Scientist: The binder covers a mostly helical surface of a bacterial Rrf2 family transcriptional regulator, with a few loops alongside.

The target is MKLTTKGRYGLRLMLELARHYGQGPVLVDRIAQNQALSPHYVHVLVTPLKTAGLVRSLRGPNGGYELAKPPAEITAFDIIQALEGDISLVQCTDDHALCQRAGHCVSQSLWAKIDAAVEEILQTRTLDTLLHEQLQHEQEHPLMFHI

The starting 94-residue minibinder is GIIKKLKKLLKKLEKLAKKMSPEYRKTMMRNVNSLRRRIRRLKRKAKNIKKIKSKKFKKELKKILKKKEKRSKKHMKSRLKTFKKILKEEKAAR

Predicted starting complex, target first:
Amino acid sequence: MKLTTKGRYGLRLMLELARHYGQGPVLVDRIAQNQALSPHYVHVLVTPLKTAGLVRSLRGPNGGYELAKPPAEITAFDIIQALEGDISLVQCTDDHALCQRAGHCVSQSLWAKIDAAVEEILQTRTLDTLLHEQLQHEQEHPLMFHI
Amino acid sequence: GIIKKLKKLLKKLEKLAKKMSPEYRKTMMRNVNSLRRRIRRLKRKAKNIKKIKSKKFKKELKKILKKKEKRSKKHMKSRLKTFKKILKEEKAAR
């Protein structure tokens, strides 16, 4: 599994929306400014998130993007799958022809376990837990001390 | 089994994706193609597991596969609901 720029920026975008959940939609230009992205690239990230049911758009002068459901109901797996597609570590290159031998079955079992562990971690981390960690780090490293 | 159900869900998703406007169609079809590859991999793993002689490894891999199949079904049902909602919204906006 390889996490691309799309996955990283998409997760950051989702955290910003989670931060404002319940406070109305976030304007595209505000997201673009806060994430140092072009408005076009914000659209590129949001479209797959909308088709996955994670983000919704609101039209009009007070429109923008917001989470389609609570942060506690959105997993890291949901976000990465929407942006990166299939996140399986083990591909069809594991040849089953040798699987009946102890050495090949051990190798296939190891990669299957690693793949399951990665998916389990992603499935158990919600946007809510990630937001909580982000806010904790901000409290531990306040920039206001320099003002 | 569950693979047959996943294939039925995929056909429904593909049909809906093809009805979308260009704004969503490319992204939705990309998702459909990704799910097709996932189902193909699950099916291949199921075939490979049947050939395993070690009862320990066979049982272990069956457990992992079953969990992945159930999660895939849940995700595809949720995605189907979302595709239907988006299509309804596009028709209402016309």
């Amino acid at each position: 599994m390889k996490l691309t720029t799309k996955g990283r920026y998409g997760l950051r975008l989702m955290l910003e929306l989670a931060r404002h959940y319940g406070q109305g939609p976030v304007l595209v230009d505000r997201i673009a400014q806060n994430q140092a992205l072009s408005p076009h690239y914000v659209h590129v990230l949001v479209t797959p998130l909308k088709t996955a049911g994670l983000v919704r758009s609101l039209r009009g002068p007070n429109g923008g993007y917001e989470l389609a459901k609570p942060p506690a109901e959105i997993t890291a797996f949901d976000i990465i799958q929407a942006l990166e597609g299939d996140i399986s570590l083990v591909q069809c290159t594991d040849d089953h022809a040798l699987c009946q031998r102890a050495g090949h079955c051990v190798s296939q079992s190891l990669w299957a376990k690693i793949d399951a562990a990665v998916e389990e971690i992603l499935q158990t981390r919600t946007l809510d837990t990630l937001l909580h960690e982000q806010l904790q780090h901000e409290q531990e490293h306040p920039l206001m001390f320099h003002i | 089994g569950i693979i047959k159900k996943l294939k039925k869900l995929l056909k429904k998703l593909e049909k809906l994706a093809k009805k979308m406007s260009p704004e969503y169609r490319k992204t939705m079809m990309r998702n459909v193609n990704s799910l097709r590859r996932r189902i193909r991999r699950l099916k291949r793993k199921a075939k490979n597991i049947k050939k395993i002689k070690s009862k320990k490894f066979k049982k272990e891999l069956k457990k992992i596969l079953k969990k992945k199949e159930k999660r895939s079904k849940k995700h595809m049902k949720s995605r189907l609901k979302t595709f239907k909602k988006i299509l309804k919204e596009e028709k209402a906006a016309r």

Colleague: Its second and third helices face that surface. Every structure and outcome here is computed, and none comes from an assay.

Scientist: Binder Arg41 pairs with target Asp86 and hydrogen-bonds to Gln91, while loop residue Ile52 touches target Cys99. How would R41H with I52M change the interaction?

Colleague: Predicted binding hardly changes, so the start remains the parent sequence, our best so far. His41 rests on Gln91 without the salt bridge, and Met52 meets Cys105, possibly compensating.

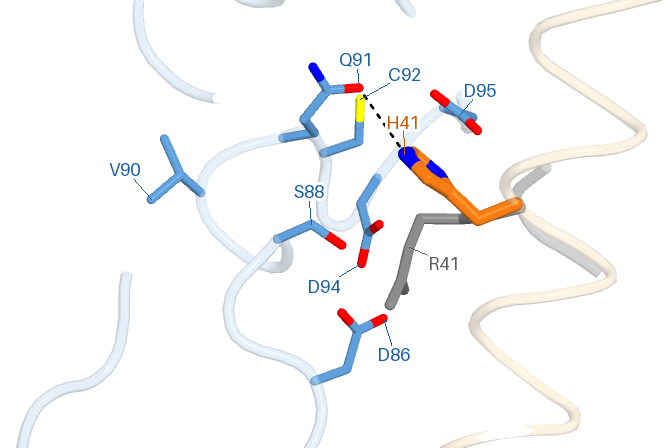
R41H near target Asp86 and Gln91, with the old side chain gray, the new one orange and target residues blue. Throughout, dashed lines are the polar contacts of just the one model drawn; a bond that most other predictions lack is treated as absent in the text.

Scientist: Arg79, in helix 3, lies against target Ala52. Suppose R79F were present. Would the binder be poorer?

Colleague: Yes, much poorer in the prediction, with no reliable placement on the target. A rigid ring may not fit where a flexible polar chain does.

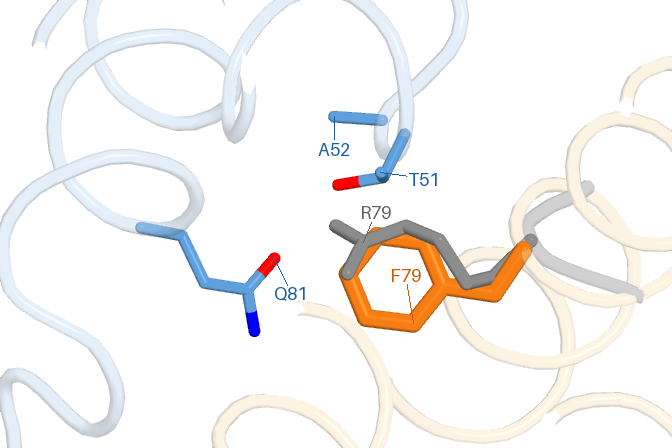
R79F overlaid on the parent's pose, near target Thr51, Ala52 and Gln81.

Scientist: Lys45 in helix 2 has no lasting contact, and Phe57 in helix 3 covers target Cys105 and Val106. Does K45R with F57L bind more tightly or loosely?

Colleague: More tightly, as modelled, and this becomes the parent sequence. Arg45 reaches target Thr93, Asp94 and Asp115, while Leu57 rests on Ser109. The new salt bridges may outweigh contacts lost by binder Glu60 and Ile64, though neither mutation is isolated.

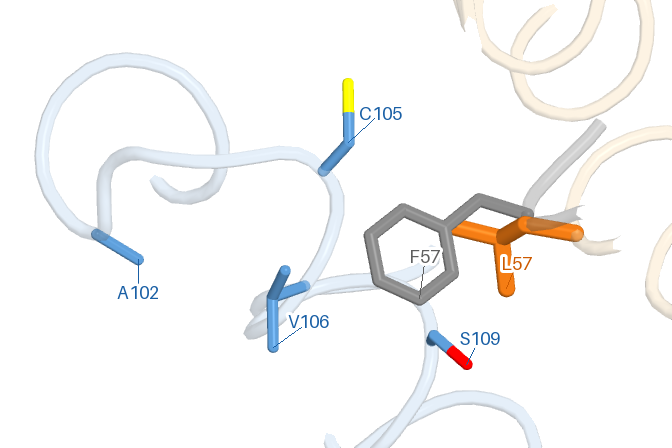
F57L near target Cys105, Val106 and Ser109.

Scientist: Tyr24, in helix 2, hydrogen-bonds to target Lys50 and leans on it and Thr51. Does Y24L make a stronger partner?

Colleague: No, a far weaker one is predicted, with no dependable pose. Leucine lacks both the hydroxyl and the broad ring, and either could matter.

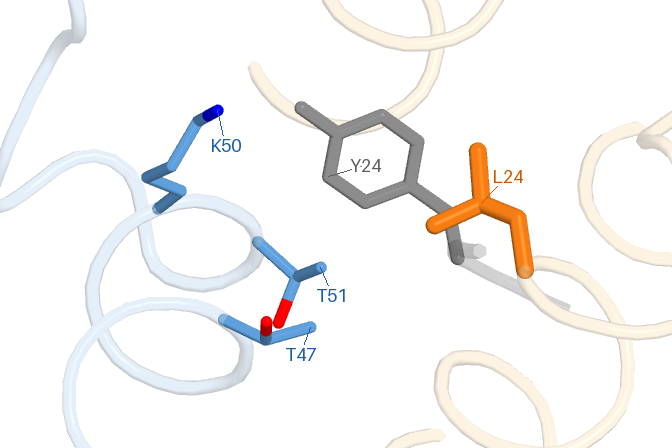
Y24L overlaid on the parent's pose, near target Thr47, Lys50 and Thr51.

Scientist: His75, in helix 3, hydrogen-bonds to target Gln81. What would H75R do?

Colleague: Predicted binding stays level, so the parent stands. Arginine trades Gln81 for packing on Phe77, a salt bridge to Asp78 and a hydrogen bond to Gln123, apparently an even exchange.

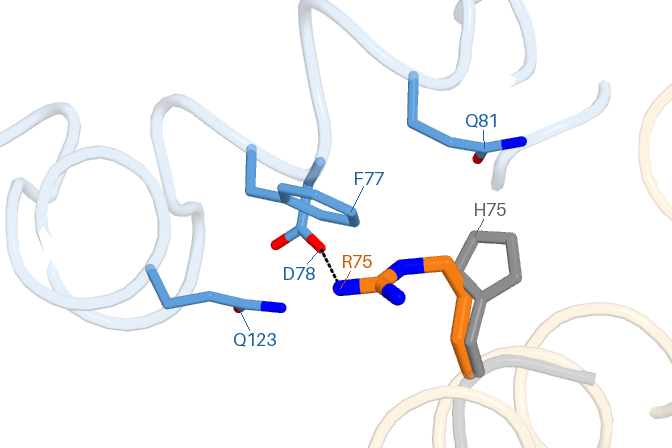
H75R among target Phe77, Asp78, Gln81 and Gln123.

Scientist: Met28 touches target Thr51, and Leu61 touches target Ser109. With M28L and L61Y, would the binder be poorer?

Colleague: Yes, far poorer by prediction, and its position becomes uncertain. Tyrosine could crowd the target helix, or branched leucine could fit Thr51 badly.

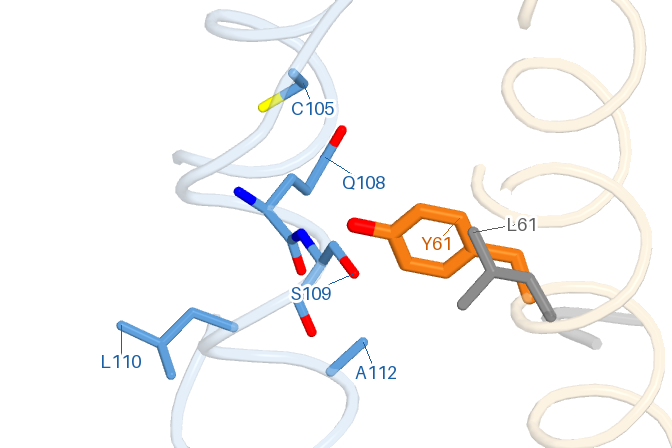
L61Y near target Gln108, Ser109 and Ala112.

Scientist: Leu35 grazes target Gln81, and Ile86 sits against target Thr51. Is L35P with I86S tighter or looser?

Colleague: Much looser in the model, with no trustworthy pose. Proline may disrupt helix 2, and serine removes nonpolar bulk near Thr51. Either might suffice.

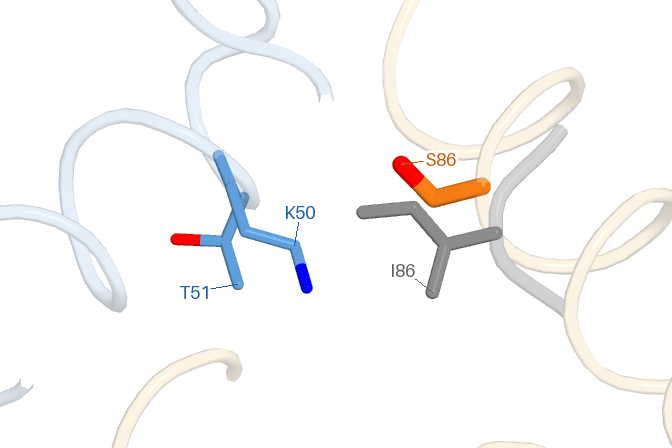
I86S beside target Lys50 and Thr51.

Scientist: Arg45 engages target Thr93, Asp94 and Asp115, and Ile86 still meets Thr51. Does R45N with I86V give a stronger partner?

Colleague: No, a much weaker one is expected, and no convincing complex emerges. Asparagine cannot form salt bridges and valine is shorter, but their effects aren't separable here.

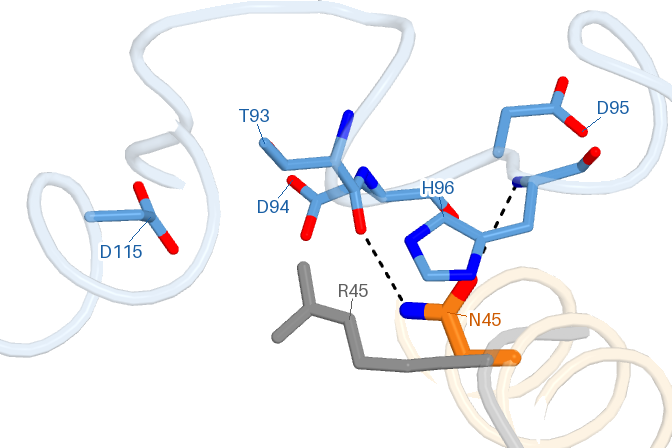
R45N near target Thr93, Asp94 and Asp115.

Scientist: Arg30, in helix 2, sits near the target's similarly charged Lys6. How would R30K affect binding?

Colleague: Hardly at all, by prediction, so it isn't kept. Lys30 makes no lasting contact, suggesting that any repulsion costs little.

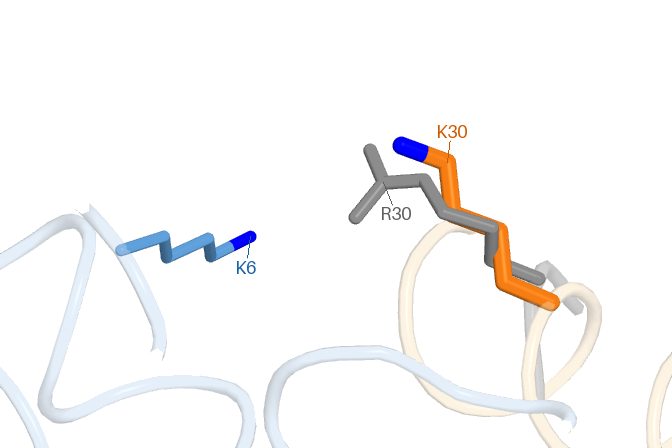
R30K near target Lys6.

Scientist: Arg44 rests on target His96, and Arg79 on target Ala52. Suppose we have R44A and R79Q. Is the binder poorer?

Colleague: No, it's predicted to be better, and both mutations enter the parent sequence. Ala44 loses contact and binder Arg45 lets go of Asp94, but Gln79 keeps its packing and hydrogen-bonds to Ala52's backbone. That bond may help, though the credit belongs to the pair.

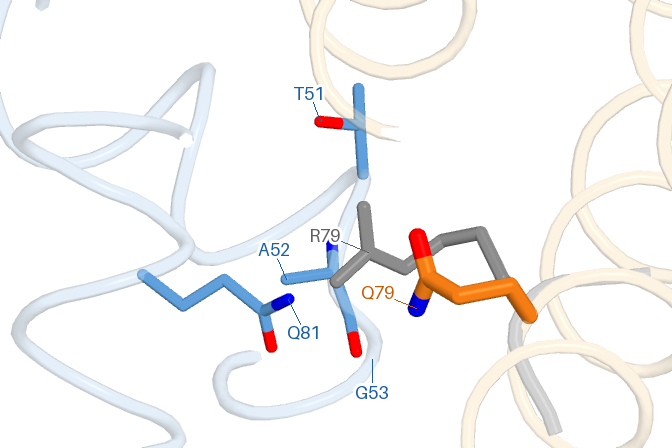
R79Q near target Thr51, Ala52 and Gly53.

Scientist: Leu57 lies against target Ser109. Does L57E bind more tightly or loosely?

Colleague: More tightly, the model says, so it is carried forward. Glu57 hydrogen-bonds to Ser109 and forms a salt bridge with Lys113, while binder Arg45 gains packing on Ala112. A carboxylate probably suits these polar neighbors better than a hydrocarbon.

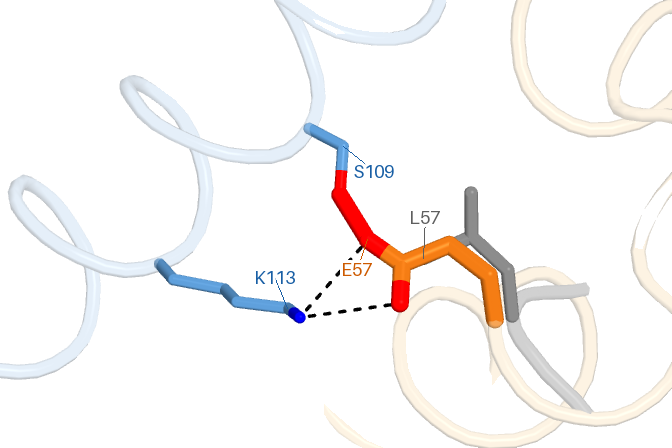
L57E beside target Ser109 and Lys113.

Scientist: Ser72 has no regular contact, and His75 bonds to target Gln81. Does S72R with H75R make a stronger partner?

Colleague: No, a far weaker one in the prediction. Arg75 reaches Phe77 and Asp78, Arg72 only brushes Gln81, and binder Ser34 loses target Gly85 and Asp86. H75R alone is neutral on an earlier parent, so perhaps the neighboring arginines crowd or repel each other.

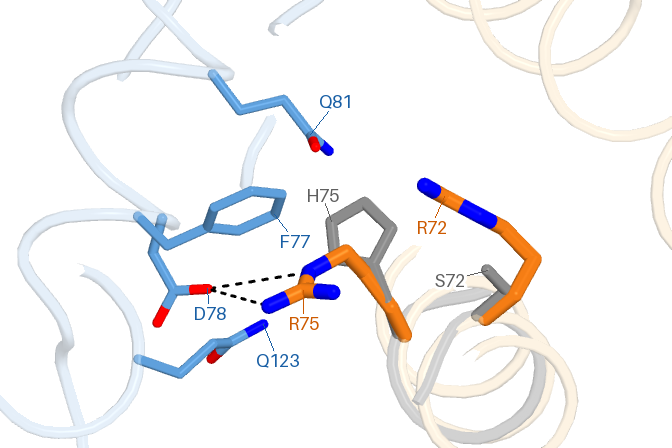
S72R and H75R near target Phe77, Asp78 and Gln81.

Scientist: Tyr24 holds target Lys50 and Thr51, while Arg37 skims target Asp86. How would Y24L with R37K change things?

Colleague: They would weaken predicted binding. Lys37 still skims Asp86, but Leu24 loses Lys50 and scarcely reaches Thr51, and binder Thr27 leaves Pro48. Given Y24L's result alone, losing tyrosine is the likely cause.

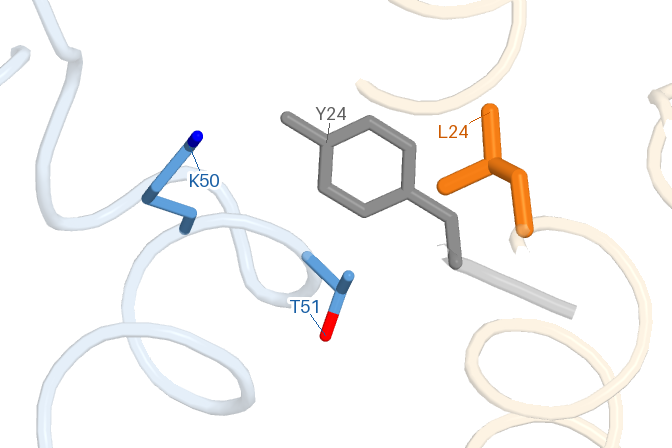
Y24L beside target Lys50 and Thr51.

Scientist: Ser34 touches target Gly85 and bonds to Asp86's backbone, and Asn48 bonds to target Gln108. Would S34A with N48L make a poorer binder?

Colleague: No, about as good in the model, and the parent stays. Ala34 rests on Gly85 and Leu48 on Gln108, so packing may substitute for those hydrogen bonds.

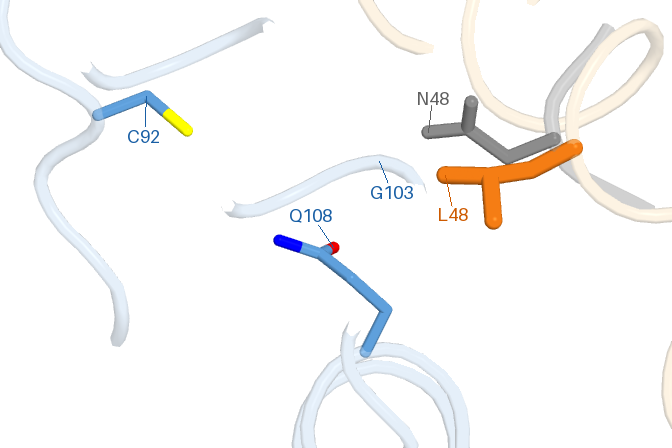
N48L near target Cys92 and Gln108.

Scientist: Arg45 now contacts target Ala112 and Asp115, while Ala93 has no steady partner. Is R45N with A93R tighter or looser?

Colleague: Neither, by prediction, so the parent is unchanged. Asn45 loses its contacts, and Arg93 just grazes target Arg59. Arg45 thus looks dispensable here, which casts suspicion on I86V in the earlier pairing, although the parents differ.

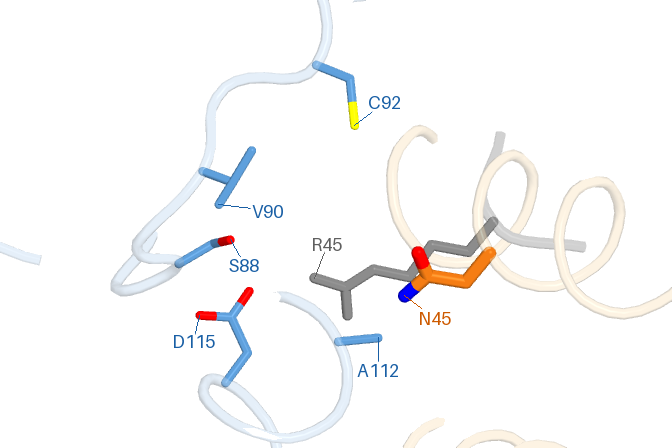
R45N near target Ala112 and Asp115.

Scientist: Neither loop residue Lys53 nor Ser72 steadily touches the target. Does K53S with S72R give a stronger partner?

Colleague: No, an equivalent one is predicted, and it isn't adopted. Ser53 stays free, while Arg72 meets Phe77 and pairs with Glu119. Binder Arg38 loses that same glutamate, so one salt bridge may simply replace another.

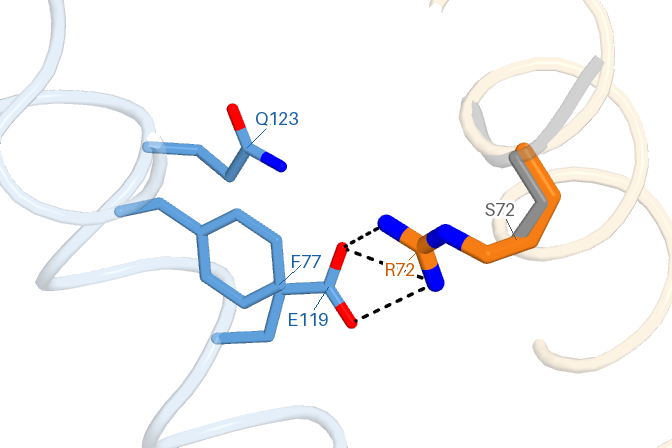
S72R near target Phe77, Glu119 and Gln123.

Scientist: Met28 sits on target Thr51, and Glu60 pairs with target Lys113. How would M28R with E60L change the interaction?

Colleague: They would greatly weaken predicted binding, leaving no credible pose. The variant puts a charge into a packing contact and removes the acid at position 60. Either could be responsible.

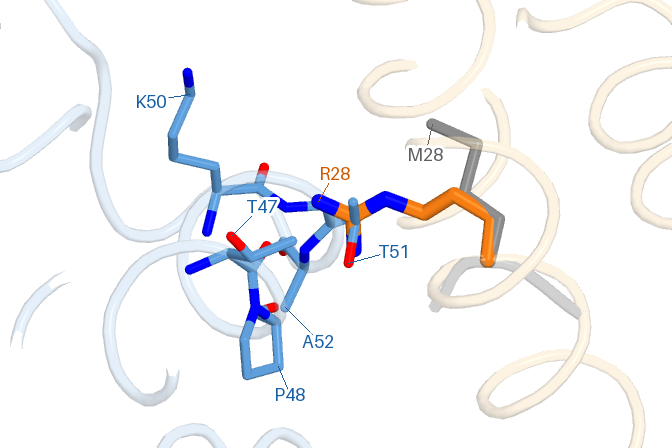
M28R overlaid on the parent's pose, near target Thr47, Pro48 and Thr51.

Scientist: Which design comes out best?

Colleague: The one carrying R44A, K45R, F57E (by way of leucine) and R79Q. It is predicted to bind far better than the start, with a confidently modelled interface.

Its sequence is GIIKKLKKLLKKLEKLAKKMSPEYRKTMMRNVNSLRRRIRRLKARAKNIKKIKSKKEKKELKKILKKKEKRSKKHMKSQLKTFKKILKEEKAAR

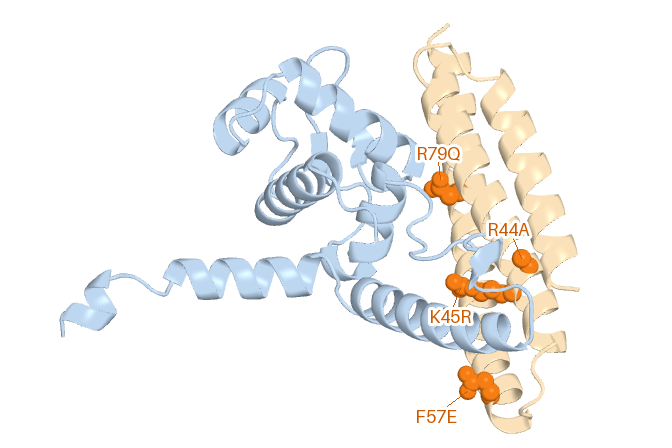
The final complex, with the target pale blue, the binder pale orange and side chains that differ from the start as orange spheres.

Scientist: So what does this target want from a binder?

Colleague: Around target Lys50 and Thr51, the predictions favor close packing from binder Tyr24, Thr27, Met28 and Ile86. The evidence is clearest for tyrosine, since 28 and 86 change only in paired mutations. Beside target Ala52, they favor a flexible polar residue at 79, such as glutamine.

Elsewhere they favor complementary charge. Binder Glu57 and Glu60 face target Lys113, with Leu61 and Ile64 packing alongside. Binder Arg38, Arg41, Arg45, Lys67, Lys68 and Arg71 meet the acidic stretch of target Asp86, Asp115, Glu119 and Glu120, although variants replacing Arg41 or Arg45 can hold level, and extra salt bridges don't always help.

The predictions argue against leucine at 24, phenylalanine at 79 and arginines at both 72 and 75. More tentatively, they discourage replacing Met28 or Glu60, shrinking Ile86, enlarging Leu61 or putting proline in helix 2.